The site on this target, a PilZ domain-containing protein from Acidobacteriota, poses a problem of mixed chemistry. A helix and neighbouring strands expose aliphatic side chains and a tyrosine among polar and charged groups. A binder has to cover the greasy surface without stranding those groups away from water or a partner. Every structure and outcome here reflects a computational prediction, and none comes from an experiment.

Target sequence: MPTSNCRLPISMADPAVQLQRLYLAGFEMQTFDRFPKCVGVVRDNCIALLVPTPDGLQMLGTPGWRMGEVMGVLVETEGRQVFQAKQEIIEATPERLENLRRFRDELTKLIRCESPSAPSH

Starting minibinder, 79 residues: MSREERRQRRLARELMRRLRRWARRNLPDPEDRRLILRMYRGLLALARAEGHPLEPRLRRAEGFFRALATIVRAARAAA

Backbone model:
């Protein structure tokens, strides 16, 4: 009976716990007909795609900007950075890039297991 | 019961019916269906206990619930 494994990080292999943590942190969730195995998480106009793996939810690619019902991907064109979805383009202003950076940092933090501090001695 | 509370209960029942229909179609294991619906019901109860406007919370809860069911389906397909 495998009772000695109580010390393993509890959230690394449990996508449902990861998703609940994101929900409680204010992320919105969406699904996609064309991508039935992934979940979109959205906050502050930023969106990322997550997929379940044996190691838990993982980010698929990099976050983008929500443009309607789709994700605008950050690309460089003619020396400028823009978010592009199909034929639509919006400028990746410094403010939008900073929002995207904060979004990625918080998402990464919440996907990882953040156990309470080690017991005090 | 206030008029606003009555409206929120009606919305919650409508969303529960939609979710039950979706789960029946997409989650073949009845235990998975019961778990998902139980968790959604718990989120609704929590939102009501906080006394906040329920409509945005109910839309967020439905989105979370669909996402959770997507993960369960993906796990079943890999097994």
């Amino acid at each position: 009976m495998p009772t000695s494994n109580c010390r393993l990080p509890i959230s690394m292999a449990d996508p449902a716990v990861q998703l609940q943590r994101l929900y409680l942190a204010g992320f919105e969730m969406q699904t996609f007909d064309r991508f039935p195995k992934c979940v979109g998480v959205v906050r502050d106009n930023c969106i990322a795609l997550l997929v379940p793996t044996p190691d838990g939810l993982q980010m698929l690619g990099t976050p983008g900007w929500r443009m309607g019902e789709v994700m605008g991907v950050l690309v460089e064109t003619e020396g400028r950075q823009v978010f592009q979805a199909k034929q639509e383009i919006i400028e990746a202003t410094p403010e939008r890039l900073e929002n995207l950076r904060r979004f990625r940092d918080e998402l990464t933090k919440l996907i990882r297991c953040e156990s309470p501090s080690a017991p005090s001695h | 019961m206030s008029r606003e509370e009555r409206r929120q209960r009606r919305l919650a029942r409508e969303l529960m019916r939609r979710l039950r229909r979706w789960a029946r179609r997409n989650l073949p294991d009845p235990e998975d269906r019961r778990l998902i619906l139980r968790m959604y019901r718990g989120l609704l109860a929590l939102a009501r206990a906080e006394g906040h406007p329920l409509e945005p919370r109910l839309r967020r809860a439905e989105g979370f619930f669909r996402a959770l069911a997507t993960i369960v389906r993906a796990a079943r397909a890999a097994a």

The starting design, which is the first current lead, relies mainly on its helix 4. From there, F64 lies against target L19, Q20, Y23 and M29, while A67, L68, T70 and I71 extend the contact along the helix. In a binder loop, R60 hydrogen-bonds to the backbone of target Y23 and F27.

## Mutant 1: I71V

Shortening I71 to valine in helix 4 leaves the design about level with the current lead. Valine still touches target P15 and L19, and trades target L57 for P52. This nonpolar patch seems to tolerate one carbon fewer, but the edit is not kept.

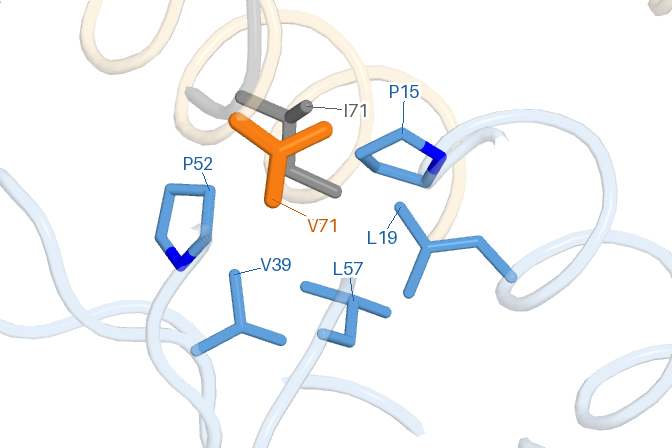
I71V, with the old side chain in gray, the new one in orange, and target P15, L19, V39, P52 and L57 in blue. Each close-up shows one of several predicted models, with close polar atoms joined by dashes; a bond that most other predictions lack is treated as absent in the text.

## Mutant 2: I71R

With I71R, the design scores below the current lead. Isoleucine rests on target P15, L19 and L57, whereas the arginine mutant cannot be placed reliably. A long, charged side chain is probably costly to bury among these hydrocarbons.

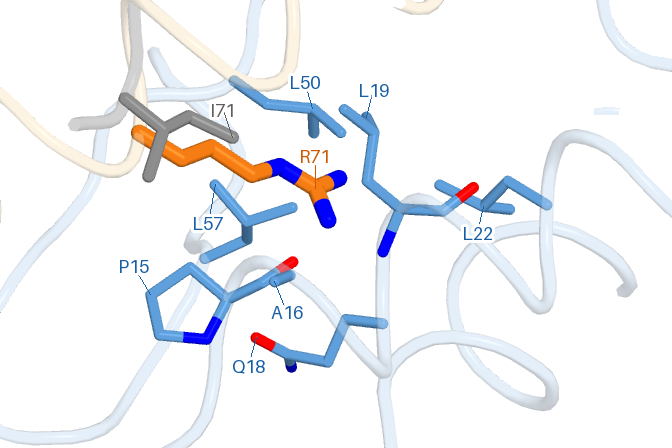
I71R laid onto the earlier design's pose, near target P15, L19, L22 and L57.

## Mutant 3: G63V, F64L, R73F

Combining G63V, F64L and R73F in helix 4 is expected to give a weaker binder. In the current lead, G63 grazes target M29, F64 covers the patch around target Y23, and R73 has no lasting partner. The mutant's placement is uncertain. Loss of the ring at 64 is a plausible cause, though the edits cannot be separated.

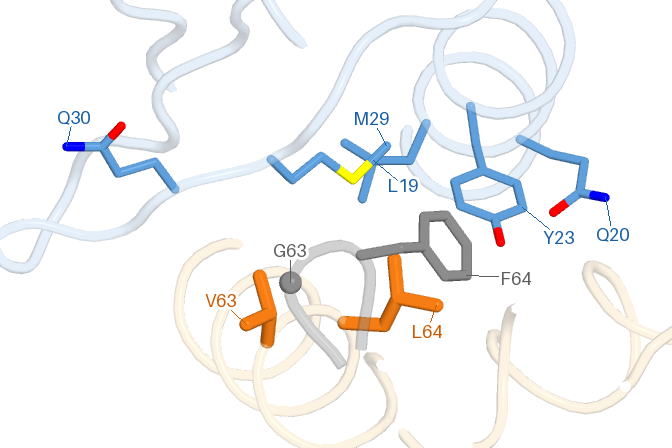
F64L and G63V with target L19, Q20, Y23, M29 and Q30.

## Mutant 4: A75R

A75R, late in helix 4, scores far above the current lead. Alanine makes no steady contact, but arginine reaches target D14 in a loop and forms a salt bridge, which likely anchors this end of the helix. Binder H52 also gains target L24, and binder I71 adds target A16 and P52. Binder R60 gives up its hydrogen bonds to the target backbone, and binder L68 leaves target A16. A75R is carried forward.

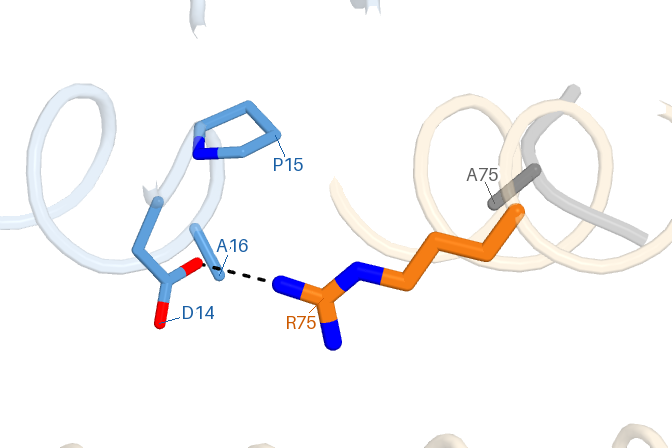
A75R beside target D14, P15 and A16.

## Mutant 5: R60Y, F64L, T70S

The set R60Y, F64L and T70S is far inferior by the score, and yields no dependable pose. It removes the loop charge that now pairs with target E28, the ring lying against target Y23, and a methyl group near target K37 and V39. Any of these losses could contribute.

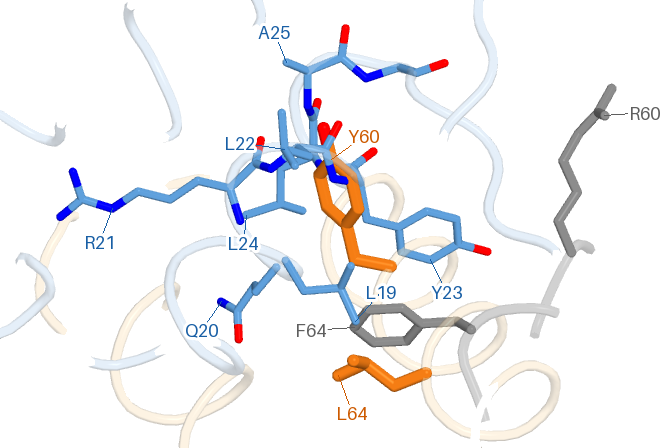
R60Y and F64L laid onto the earlier design's pose, with target residues L19 through G26.

## Mutant 6: P56K, F64I, T70V

Together, P56K, F64I and T70V score far below the current lead. Position 56, in helix 3, has no steady target contact either way. Binder V70 adds target C38 and P52, but I64 retains only target Y23 of the phenylalanine's partners. The binder shifts, losing the hydrogen bond from its R57 backbone to target Y23. The losses appear to outweigh the extra packing at 70.

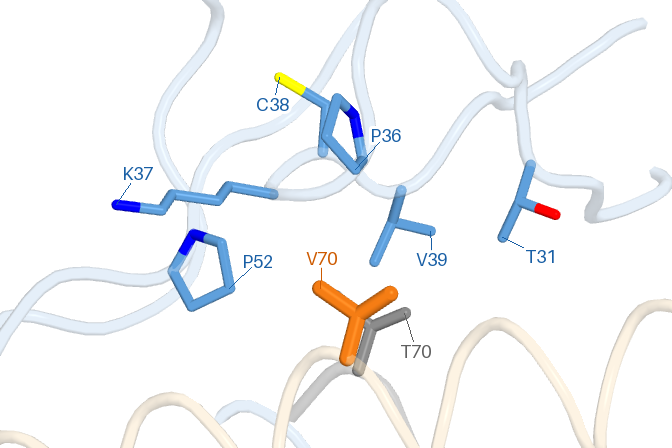
T70V among target T31, P36, K37, C38, V39 and P52.

## Mutant 7: A47G

A47G, in helix 2, is expected to make a much weaker binder. Neither residue holds a target contact, yet the pose moves. Binder H52 leaves target L24, binder R57 loses its bond to target Y23, and binder R60 returns to its original backbone partners. Glycine may loosen the helix or its packing within the binder.

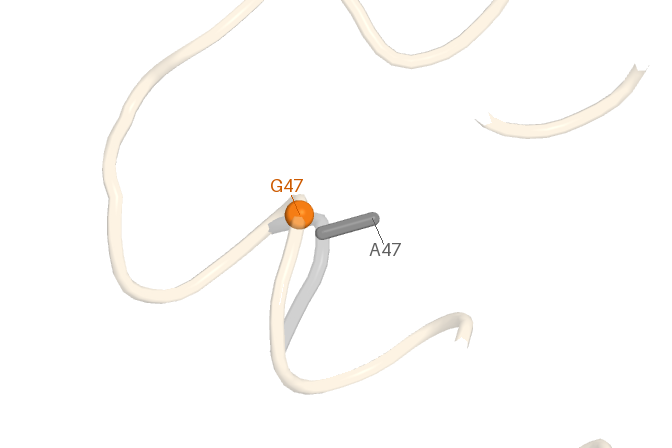
A47G, with the old binder laid onto the new pose and no target residue near enough to draw.

## Mutant 8: I71A

Cutting I71 back to alanine puts the design far below the current lead. Isoleucine spans target P15, A16, L19 and P52, and with alanine no convincing complex emerges. Alongside the earlier valine and arginine edits, this suggests that the position needs both nonpolar character and enough bulk.

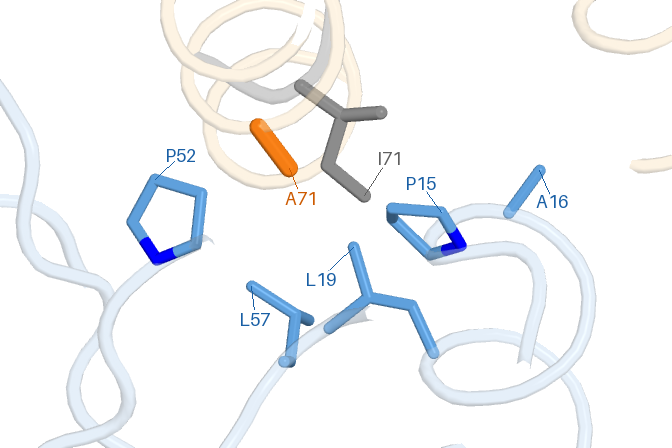
I71A facing target P15, A16, L19, P52 and L57.

## Mutant 9: F64H

By the score, F64H is greatly inferior. The packing on target L19, Q20, Y23 and M29 gives way to an uncertain pose. This single edit isolates position 64: histidine is aromatic too, but is probably too polar or too small to stand in for phenylalanine.

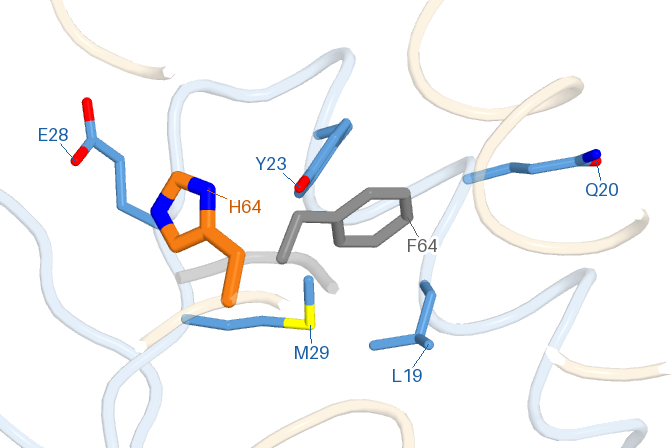
F64H with target L19, Q20, Y23, E28 and M29.

## Mutant 10: R60P, A67T, R75I

A mutant carrying R60P, A67T and R75I is expected to be a far weaker binder. Both arginines that pair with target E28 and D14 are gone, and threonine may crowd the spot where alanine meets target L19, M29 and V39. With no trustworthy pose, the share of each edit stays unknown.

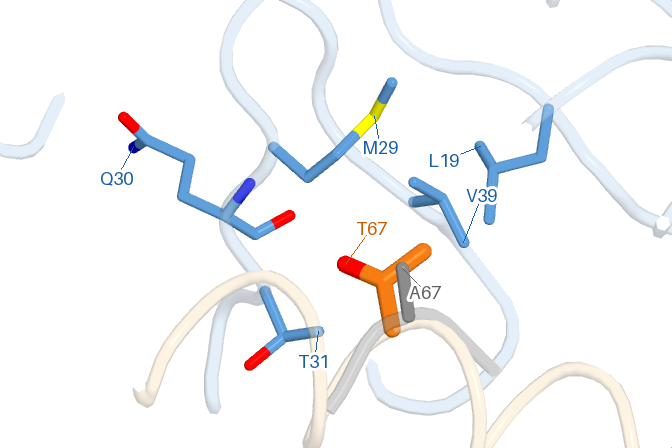
A67T laid onto the earlier design's pose, near target L19, M29, T31 and V39.

## Mutant 11: R66T

R66T, in helix 4, scores on a par with the current lead. Arginine only brushes target T31, while threonine settles against it, and binder L46 picks up target V17. The added contacts bring no clear benefit, so R66 stays.

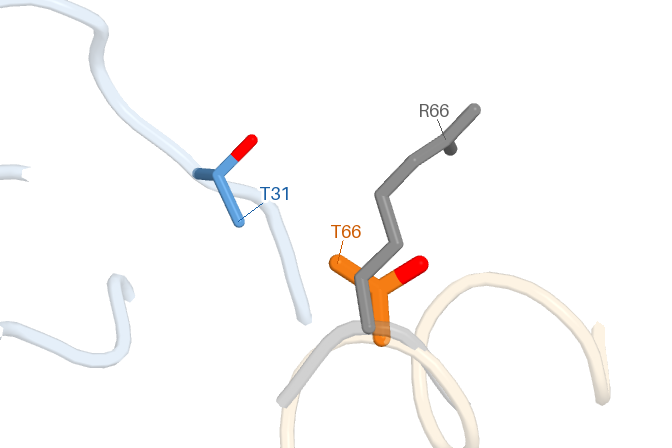
R66T next to target T31.

## Mutant 12: R57Q, F64M, R75D

R57Q, F64M and R75D jointly score far below the current lead, and the binder's position becomes unclear. The edits alter the helix 3 residue lying on target Y23 and L24, remove the ring at 64, and put an acid where arginine pairs with target D14. Charge repulsion is a reasonable suspect, but so is lost packing.

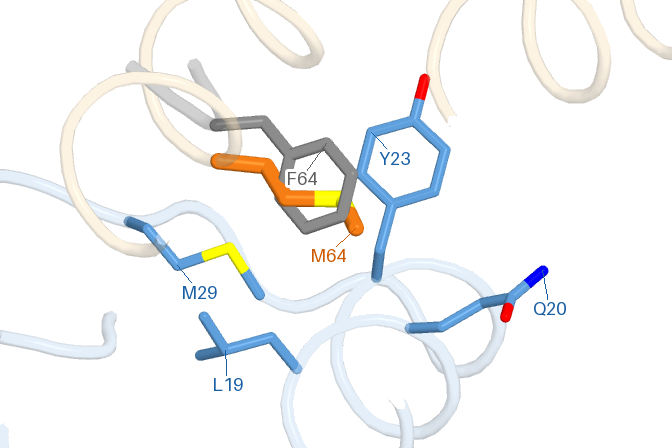
F64M with target L19, Q20, Y23 and M29.

## Mutant 13: G63K

The helix 4 edit G63K is far inferior by the score. Lysine packs against target M29, which glycine hardly reaches, but the binder shifts and its H52 and R57 lose their hold on target L24 and Y23, respectively. The current lead's pose may have little room for a side chain here, which would also fit mutant 3.

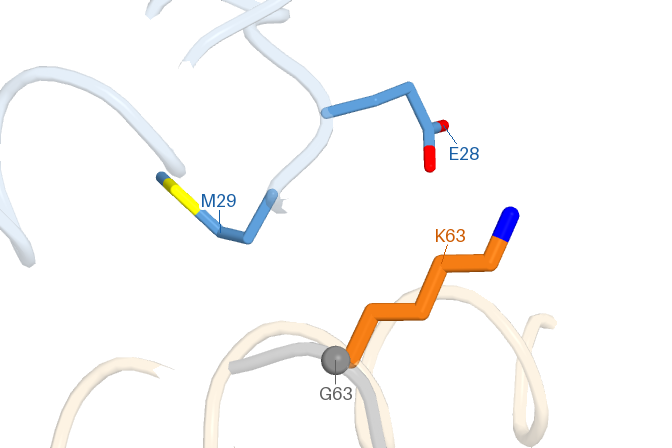
G63K beside target E28 and M29.

## Mutant 14: P56A

With P56A in helix 3, a much weaker binder is expected. Neither side chain steadily touches the target, but the pose slips as it does with A47G. Binder L43, H52 and R57 lose contacts with target Q20, L24 and Y23, respectively. Proline's rigid backbone perhaps helps position the nearby interface residues.

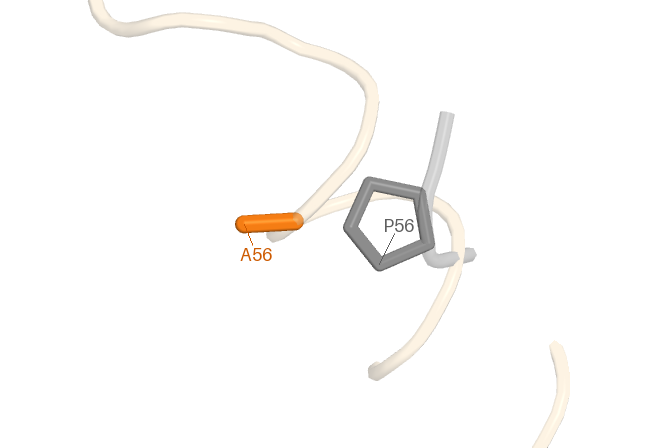
P56A, with the old binder laid onto the new pose and no target residue close enough to show.

## Mutant 15: R57F

R57F, in helix 3, scores above the current lead. Phenylalanine keeps the packing on target Y23 and L24 and the backbone hydrogen bond to Y23, and adds target Q20. Binder L46 gains target V17, and the backbone of binder R59 also bonds to target Y23. A flat, nonpolar ring plausibly covers this face of the target helix better than a flexible cation. R57F joins A75R in the current lead.

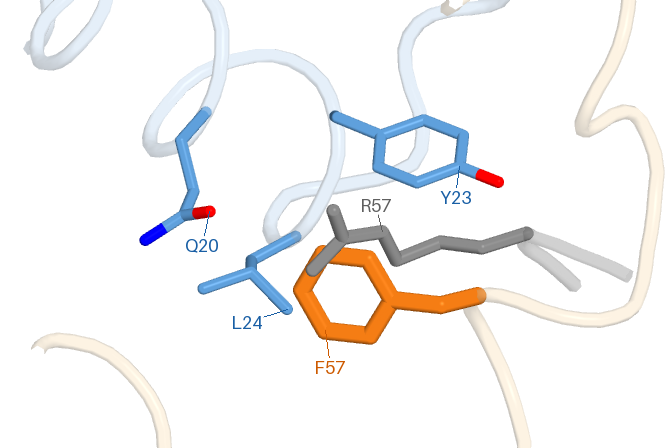
R57F against target Q20, Y23 and L24.

## Mutant 16: R66E

Reversing a charge with R66E leaves the score essentially unchanged. A glancing contact with target T31 becomes a hydrogen bond, which may merely replace one with water. Threonine is similarly neutral here, so the position looks permissive. The edit is not adopted.

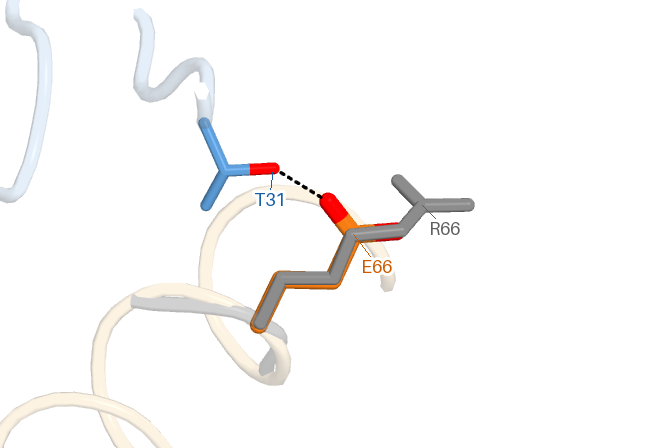
R66E next to target T31.

## Mutant 17: L43F, R60I, G63L

The combination of L43F, R60I and G63L scores far below the current lead and has no well-defined pose. It enlarges the helix 2 residue fitted against target A16, V17 and Q20, removes the positive charge beside target E28, and adds bulk near target M29. Crowding is possible, but no single edit can be blamed.

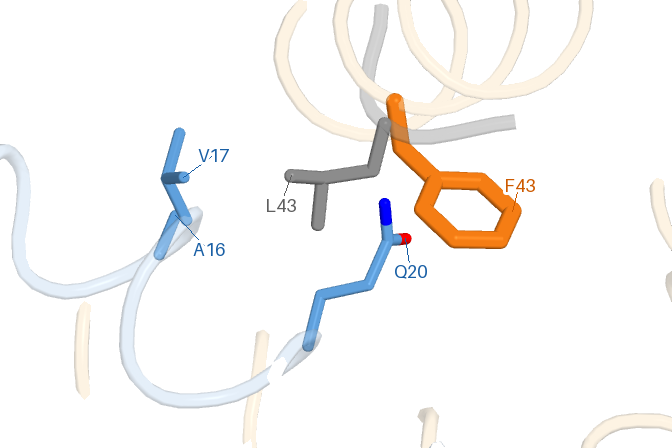
L43F laid onto the earlier design's pose, with target A16, V17 and Q20.

## Mutant 18: L43I

L43I alone is expected to give a far weaker binder. Isoleucine still meets target A16 and Q20, but loses target V17 and the hydrogen bond from its own backbone to Q20. The two side chains are isomers, so shape is the likely issue: branching next to the backbone changes the reach and suits a helix less well.

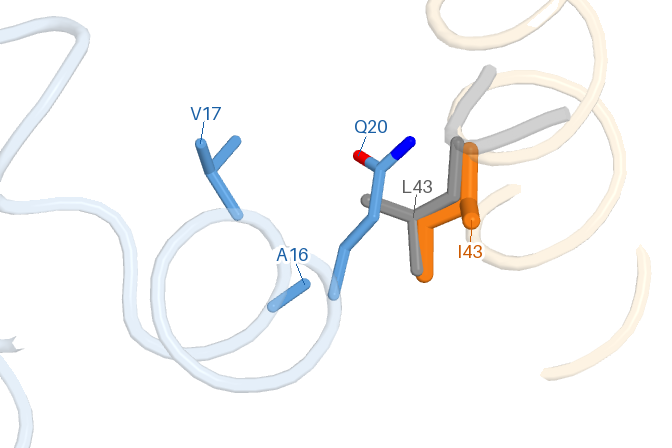
L43I with target A16, V17 and Q20.

## Mutant 19: R59I, A67G, T70I

Taken together, R59I, A67G and T70I are superior by the score. In the loop, I59 preserves the backbone hydrogen bond to target Y23. In helix 4, G67 leaves target M29 and only skims target L19 and V39, while I70 keeps target K37, C38 and V39 and adds P52. Binder R66 now rests on target T31. Broader nonpolar coverage at 70 may help, although V70 makes the same contacts in mutant 6 and none of these edits is tested alone. All three are kept.

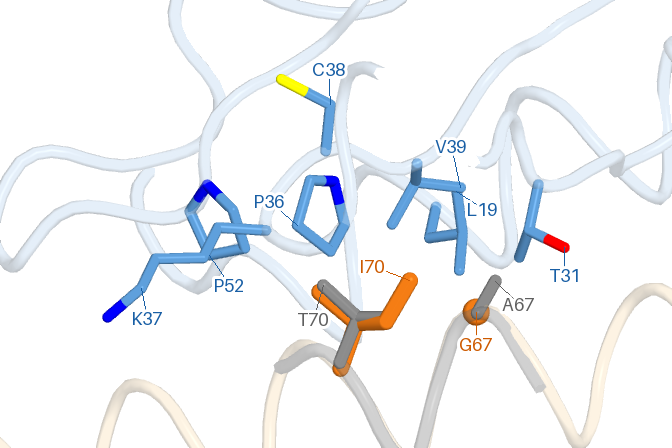
T70I and A67G with target L19, T31, K37, C38, V39 and P52.

## The final design

Mutant 19 is the best design overall. It carries R57F, R59I, A67G, T70I and A75R, scores far above the start, and has a confidently predicted interface.

Final sequence: MSREERRQRRLARELMRRLRRWARRNLPDPEDRRLILRMYRGLLALARAEGHPLEPFLIRAEGFFRGLAIIVRARRAAA

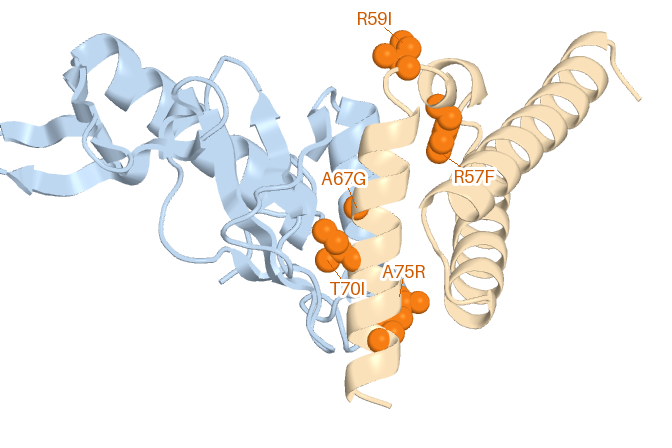
The whole final complex, with the target in pale blue, the binder in pale orange, and side chains that differ from the start as orange spheres.

## What this target wants

The predictions favor well-fitted nonpolar side chains around the target helix that runs through P15 to L24. On the binder, that means phenylalanine at 57 and 64, both against target Y23, leucine at 43, and isoleucine or valine at 71. Isoleucine at 70 extends the coverage over target K37 to V39 and P52, though it is supported only together with I59 and G67.

They also favor polar anchors around that core, most clearly binder R75 opposite target D14. Binder R60 pairs with target E28, although its value is never isolated, and the binder backbone at 57 and 59 hydrogen-bonds to target Y23. Binder position 66 accepts varied polar residues.

The predictions disfavor arginine or alanine at binder position 71, histidine at 64, isoleucine at 43 and lysine at 63. They also favor keeping binder A47 and P56, which make no steady target contact but appear to hold the interface in position.